User: What chemical problem does this site pose? The target is a response regulator receiver domain-containing protein from Chitinophaga niabensis, and the binder is an 86-residue minibinder.

Target: MAQTYTSILIVDDDIDDAEMFQDALHFVDASVRCIFSKDGVAALKLLETSPQENLPDLIVLDMNMPRMNGKQCLQKIKASHKLSDIPVIIYSTSQLEEDVKQTHQMGALNFITKPSKFSDLVTIAKEILEGRCAFPS

Starting binder: MSPDAVILALFVEYMRNGRLSEEERARLAEAVEAIRERGIEDPEDEVELGREVRRKAREAERVSGEERERLLDEAERLIEEFERRQ

Expert: The binder must cover exposed hydrophobic side chains while accommodating the charges around them. The target's Phe27, Phe118 and Val122 lie among Glu19, Asp23, Lys117 and Asp120, and burying a charge without a partner is costly. All structures and binding outcomes here are computed, not measured.

User: What happens on mutating the binder's phenylalanine 11 to isoleucine?

Expert: The predicted effect is strongly negative. In helix 1, Phe11 rests against the target's Asp23, Phe27 and Phe118. Isoleucine keeps the aromatic partners but misses Asp23, and the binder's Leu8 and Tyr14 also lose contacts. A broad ring probably fills this space better.

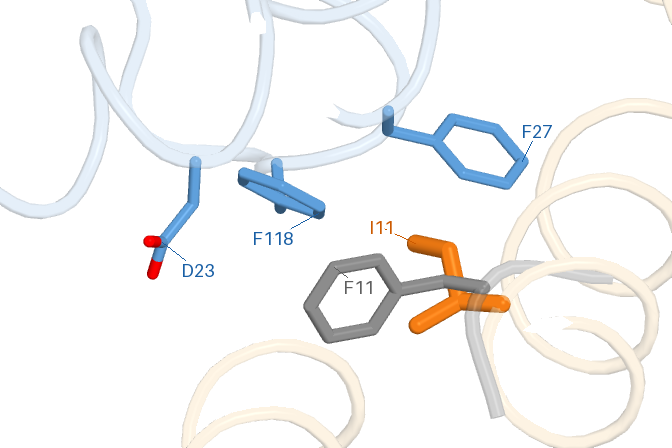
Phenylalanine 11 to isoleucine near Asp23, Phe27 and Phe118, with the old side chain gray, the new one orange and target residues blue. Dashes in these pictures mark polar contacts in a single prediction; only those that persist from model to model count as bonds in the text.

User: What about valine 32 to isoleucine with isoleucine 40 to tyrosine?

Expert: This candidate is predicted to bind better and becomes the parent sequence. In helix 2, Ile32 adds the target's Val122 to valine's contacts with Thr123 and Lys126. In the following loop, Tyr40 extends beyond the target's Asp120 to Thr123 and Ile124. Both cover more surface, so neither can be credited alone.

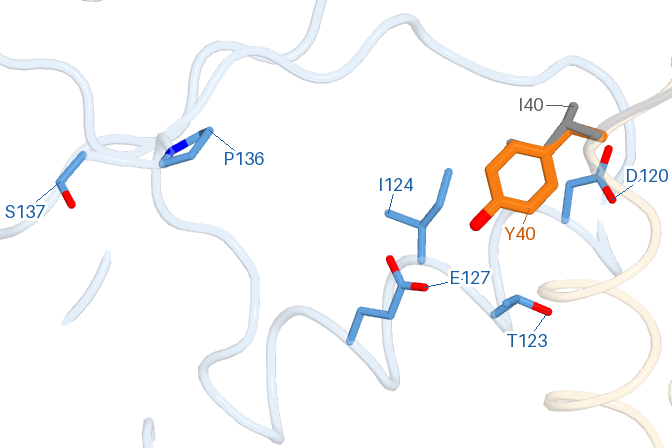
Isoleucine 40 to tyrosine, with the target's Asp120, Thr123, Ile124 and Glu127.

User: And arginine 58 to tyrosine?

Expert: It is predicted to be very harmful. Arg58, in helix 3, lies against the target's Glu19 and forms a salt bridge with Asp23. Tyrosine touches and hydrogen-bonds to Asp23, but this acidic patch seems to prefer a positive charge.

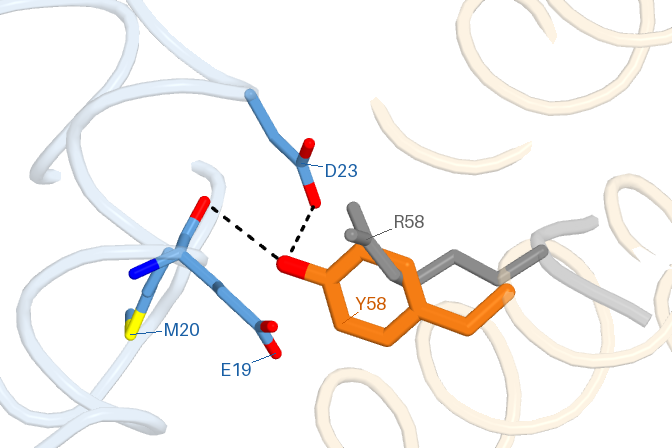
Arginine 58 to tyrosine, with the target's Glu19, Met20 and Asp23.

User: How do glutamate 41 to tyrosine and aspartate 42 to tyrosine fare together?

Expert: They score far below the parent sequence. The loop backbone at Glu41 hydrogen-bonds to the target's Lys117 and Asp120, and Tyr41 keeps only the Lys117 bond. Tyr42 spreads from the target's Ser116 onto Pro115 and Lys117 and removes a negative charge near Asp120, but these apparent gains do not rescue the pair.

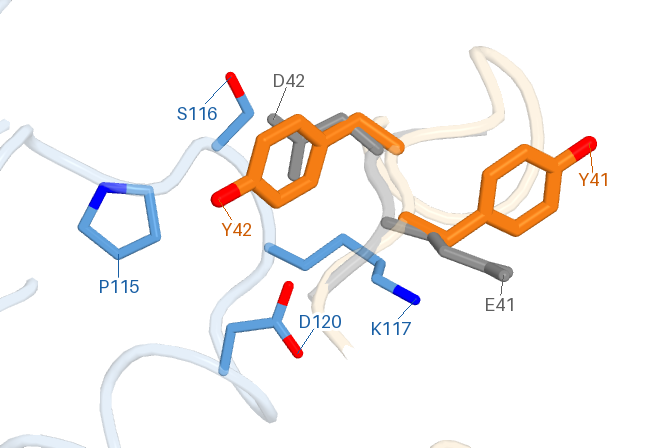
Glutamate 41 to tyrosine and aspartate 42 to tyrosine, with the target's Pro115, Ser116, Lys117 and Asp120.

User: What of leucine 10 to asparagine with glutamate 41 to arginine?

Expert: The combination is predicted to be strongly deleterious. Leu10 only grazes the target's Phe27, while Glu41 makes the backbone bonds just described. The candidate cannot be placed reliably on the target, so its contacts are unknown and neither mutation can be singled out.

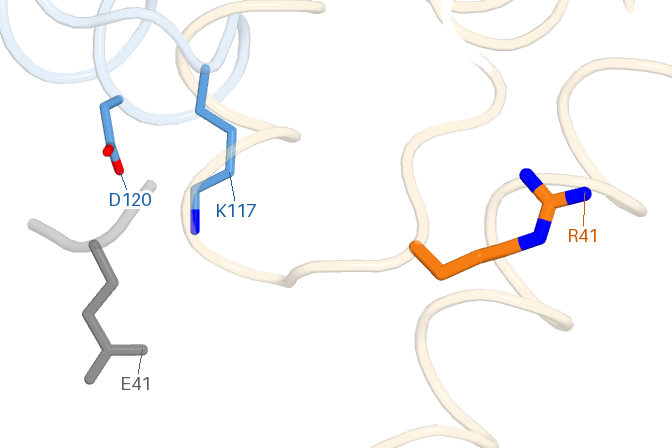
Glutamate 41 to arginine near the target's Lys117 and Asp120, with the candidate overlaid on the parent's pose.

User: What does tyrosine 40 to leucine do?

Expert: It is predicted to bind much worse. Leucine retains the target's Asp120 and Ile124 but loses Thr123, and the binder's Arg58 no longer lies against target Glu19. Leucine's shape may fit poorly here, though these small changes hardly explain the size of the drop.

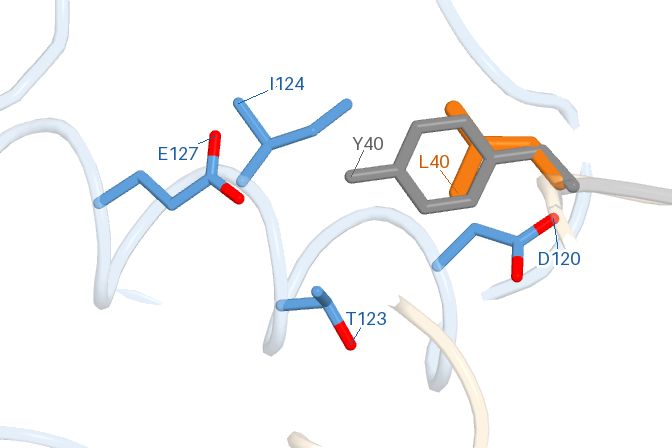
Tyrosine 40 to leucine, with the target's Asp120, Thr123, Ile124 and Glu127.

User: And phenylalanine 11 to tryptophan?

Expert: That is predicted to be neutral, so the parent sequence stays. Tryptophan keeps the target's Phe27 and Phe118 and reaches Asp23, which phenylalanine misses in this parent's model. The binder's Arg25 loses its bond to target Val28. There appears to be room for a larger ring, but no reward.

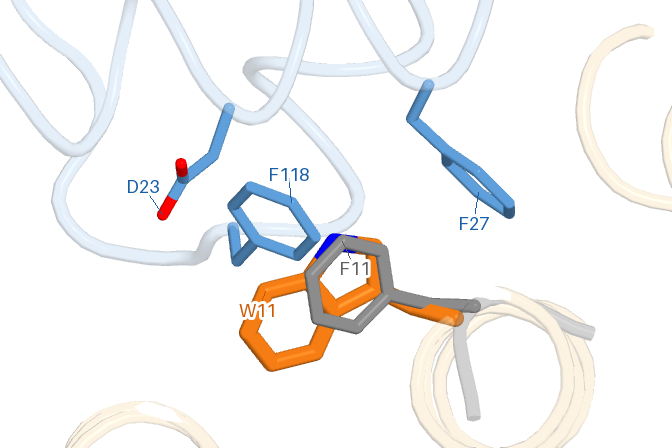
Phenylalanine 11 to tryptophan, with the target's Asp23, Phe27 and Phe118.

User: How does aspartate 42 to valine compare?

Expert: Its predicted effect is heavily negative, although it removes a like charge near the target's Asp120. Valine only brushes Ser116, where aspartate sits snugly, and the target's Lys117 loses its contacts with binder Glu41 and Val47 while gaining Pro43. Aspartate may help shape the loop.

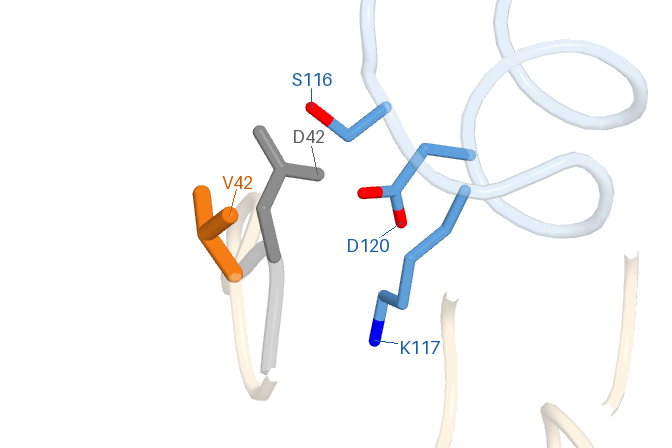
Aspartate 42 to valine, with the target's Ser116, Lys117 and Asp120.

User: What about leucine 28 to tyrosine?

Expert: It scores below the parent sequence. Leu28, in helix 2, meets the target's Phe27, and tyrosine adds Val122 and Lys126. However, the binder's Arg25 loses its hydrogen bonds to the backbone of target Phe27 and Val28. The bulkier ring may disturb the local fit.

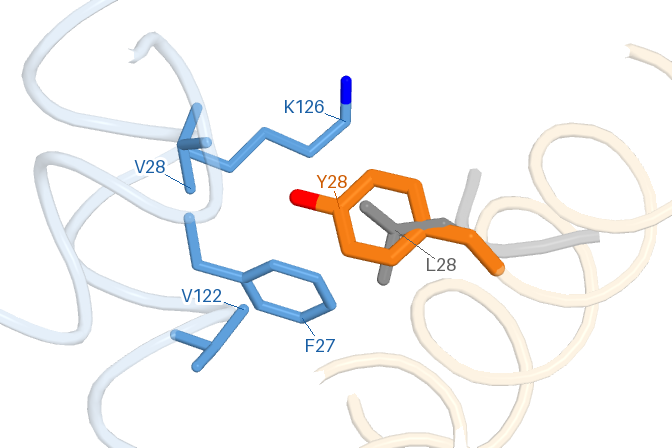
Leucine 28 to tyrosine, with the target's Phe27, Val28, Val122 and Lys126.

User: And arginine 25 to tyrosine?

Expert: It is predicted to be harmless, but no improvement, and is not kept. Tyrosine gives up those same backbone bonds and finds no lasting target contact. They therefore seem dispensable, and their loss probably does not explain the Tyr28 result.

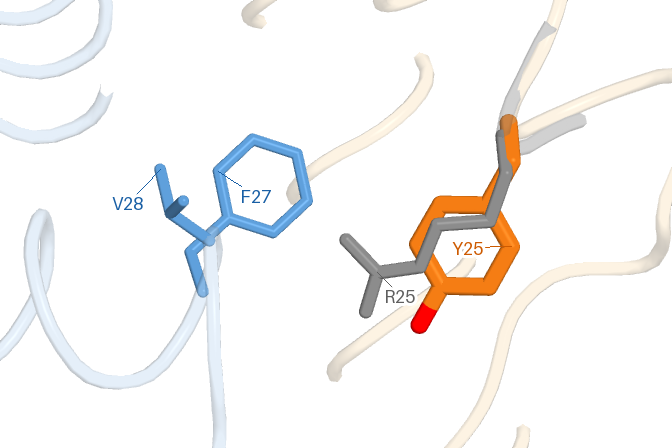
Arginine 25 to tyrosine, with the target's Phe27 and Val28.

User: What comes of alanine 5 to leucine?

Expert: The mutation is predicted to be helpful and joins the parent sequence. Neither side chain at this helix 1 position holds a contact with the target. The binder's Pro43 gains one with target Lys117, but so it does in some poorer candidates. The contacts leave this gain unexplained.

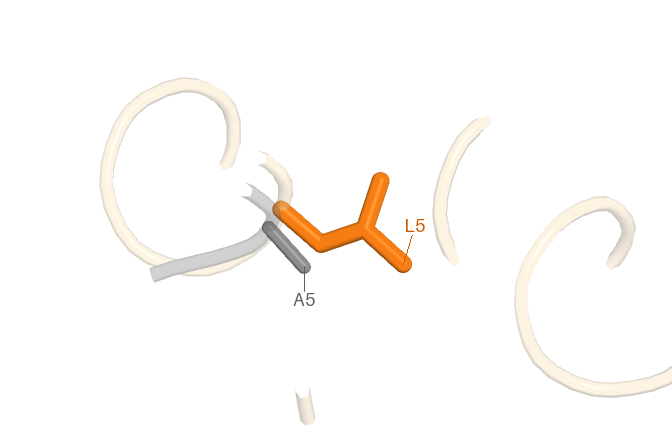
Alanine 5 to leucine, with no target residue near enough to draw.

User: How about arginine 38 to aspartate with aspartate 42 to isoleucine?

Expert: The pair is predicted to be very deleterious. Arg38, in helix 2, forms a salt bridge with the target's Asp120, while Asp42 in this parent hydrogen-bonds to the backbone of target Ser116 and Lys117. Neither replacement keeps a steady contact, and the binder's Ile35, Glu41 and Val47 lose contacts too. Either mutation could be responsible.

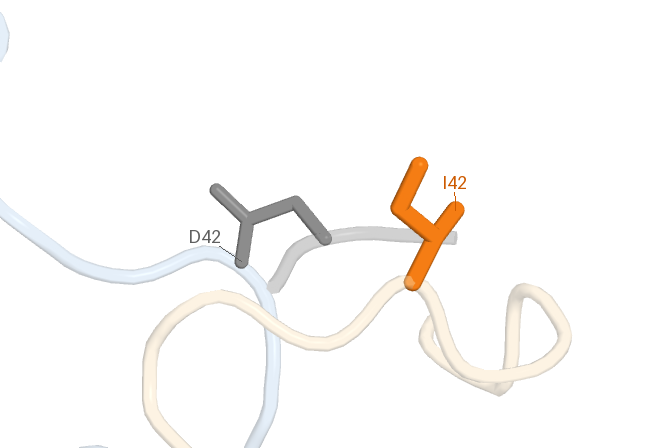
Aspartate 42 to isoleucine, with the old binder overlaid on the new pose and no target residue near enough to draw.

User: And aspartate 42 to proline?

Expert: This scores far below the parent sequence. Proline cannot make aspartate's hydrogen bonds and has no lasting target contact. The binder's Glu41 loses its bond to target Asp120, and Val47 leaves target Lys117. As with valine, the loop may be losing a polar group that organizes it.

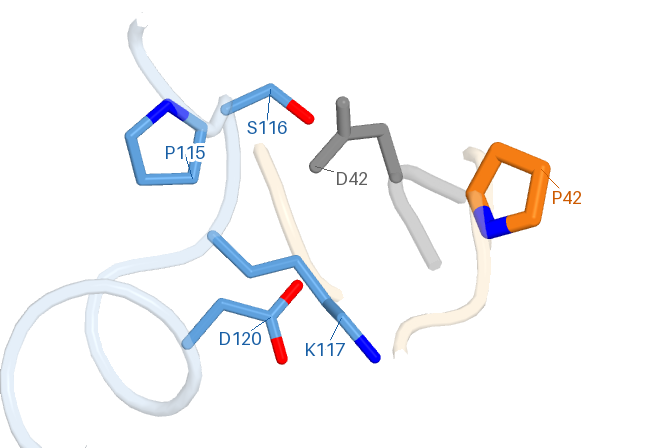
Aspartate 42 to proline, with the target's Pro115, Ser116, Lys117 and Asp120.

User: What does glutamate 41 to glycine give?

Expert: Much worse predicted binding. The backbone still bonds to the target's Asp120 but no longer to Lys117. Although glutamate makes these bonds through its backbone, its side chain may help position the loop or complement the nearby positive charge.

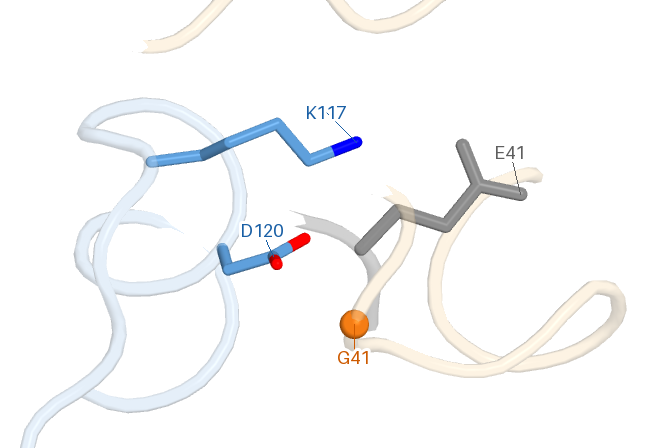
Glutamate 41 to glycine, with the target's Lys117 and Asp120.

User: What about tyrosine 14 to arginine with aspartate 42 to threonine?

Expert: Together they are predicted to be very harmful. Tyr14, in helix 1, lies against the target's His26 and Phe27 and hydrogen-bonds to His26. Arginine keeps Phe27 and the bond to the His26 backbone but loses the other His26 contacts. Thr42 loses aspartate's hydrogen bonds and merely skims target Ser116. Since other replacements of Asp42 fare badly alone, Arg14's share is unclear.

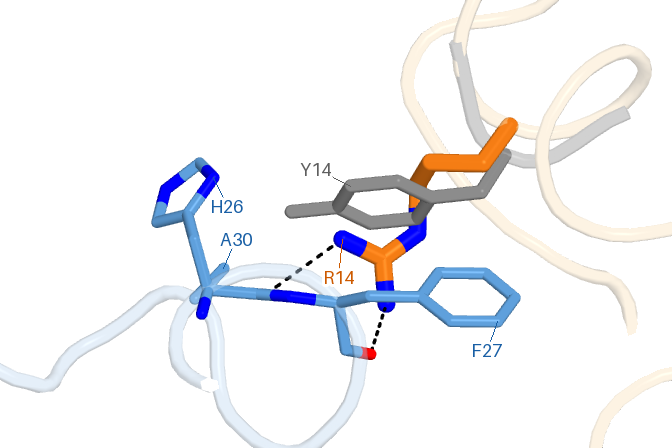
Tyrosine 14 to arginine, with the target's His26, Phe27 and Ala30.

User: And phenylalanine 11 to leucine with glutamate 41 to tryptophan?

Expert: The predicted effect is sharply negative. Like isoleucine, Leu11 keeps the target's Phe27 and Phe118 but misses Asp23, and binder Tyr14 loses its bond to the backbone of target His26. Trp41 keeps the backbone bond to target Lys117 but not Asp120. Both positions are sensitive alone, so both may contribute.

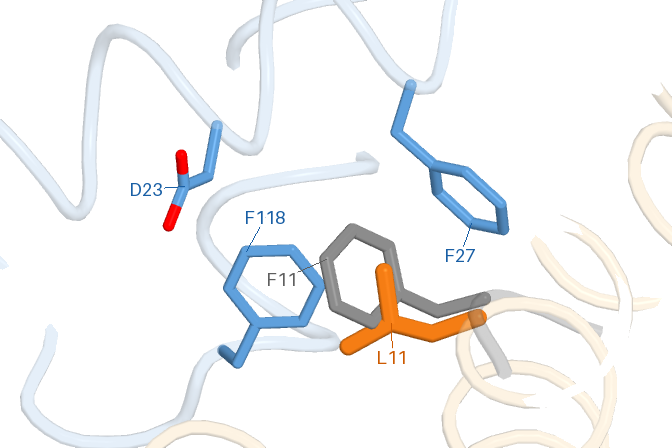
Phenylalanine 11 to leucine, with the target's Asp23, Phe27 and Phe118.

User: How does leucine 10 to isoleucine fare?

Expert: It is predicted to be neutral and is not carried forward. Isoleucine sits more firmly against the target's Phe27, while the binder's Arg25 and Pro43 lose their target contacts. Either aliphatic shape seems adequate at this edge of the interface.

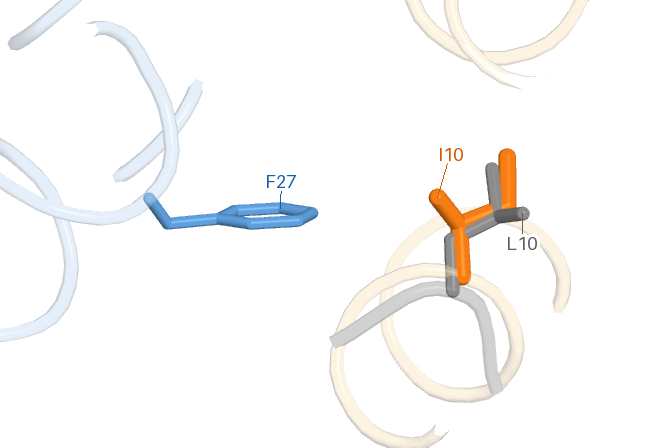
Leucine 10 to isoleucine, with the target's Phe27.

User: What about proline 43 to asparagine?

Expert: It is predicted to be beneficial and enters the parent sequence. Proline rests on the target's Lys117, which asparagine only brushes. Binder Glu41 loses its bond to target Asp120, and binder Asp42 moves away from target Ser116 and the like-charged Asp120. A more flexible loop may ease that repulsion, but the contacts do not establish this.

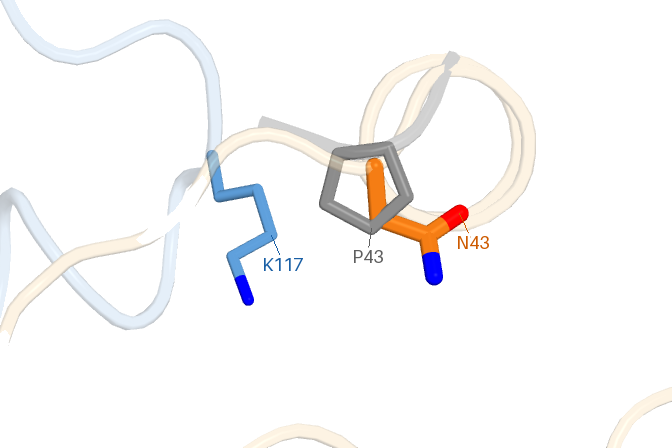
Proline 43 to asparagine, with the target's Lys117.

User: And tyrosine 40 to isoleucine?

Expert: It scores about level with the parent sequence, so tyrosine stays. Isoleucine keeps the target's Asp120 but gives up Thr123 and Ile124. Ile32 may thus account for the earlier paired gain, although the background has since changed. Lost coverage alone is also unlikely to explain leucine's poor result here.

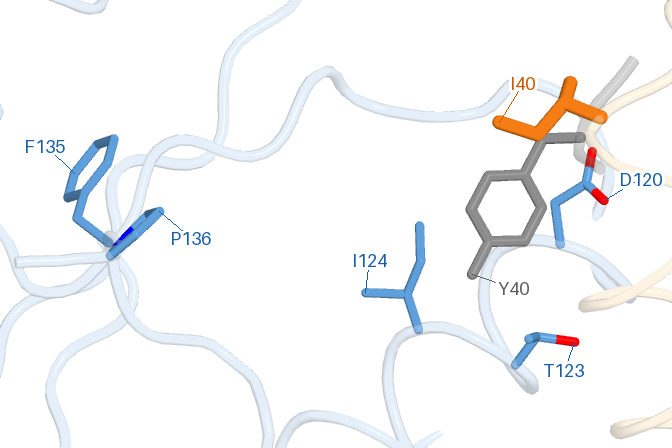
Tyrosine 40 to isoleucine, with the target's Asp120, Thr123, Ile124, Phe135 and Pro136.

User: Which design is best overall?

Expert: The one carrying alanine 5 to leucine, valine 32 to isoleucine, isoleucine 40 to tyrosine and proline 43 to asparagine. It is predicted to bind far better than the start, with a confidently modelled interface.

Final binder: MSPDLVILALFVEYMRNGRLSEEERARLAEAIEAIRERGYEDNEDEVELGREVRRKAREAERVSGEERERLLDEAERLIEEFERRQ

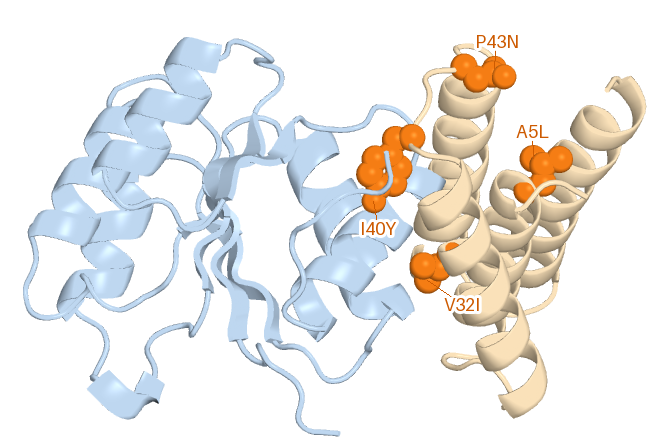
The final complex, with the target pale blue, the binder pale orange and side chains that differ from the start as orange spheres.

User: So what does this target want from a binder?

Expert: The predictions favor an aromatic ring at binder position 11, against the target's Phe27 and Phe118, with aliphatic side chains at 10, 28 and 32 alongside. They favor arginine at 58, facing the target's Glu19 and Asp23, and tyrosine or isoleucine at 40.

In the loop near the target's Lys117, they favor keeping Glu41 and Asp42: every candidate that replaces either scores far lower, even though Asp42 has no steady target contact in the final model. Leu5 and Asn43 are favored for reasons that may be indirect, while Arg25 appears replaceable.

The predictions argue against an aliphatic residue at 11, tyrosine at 28 or 58, and leucine at 40. Touching more of this target does not by itself improve predicted binding.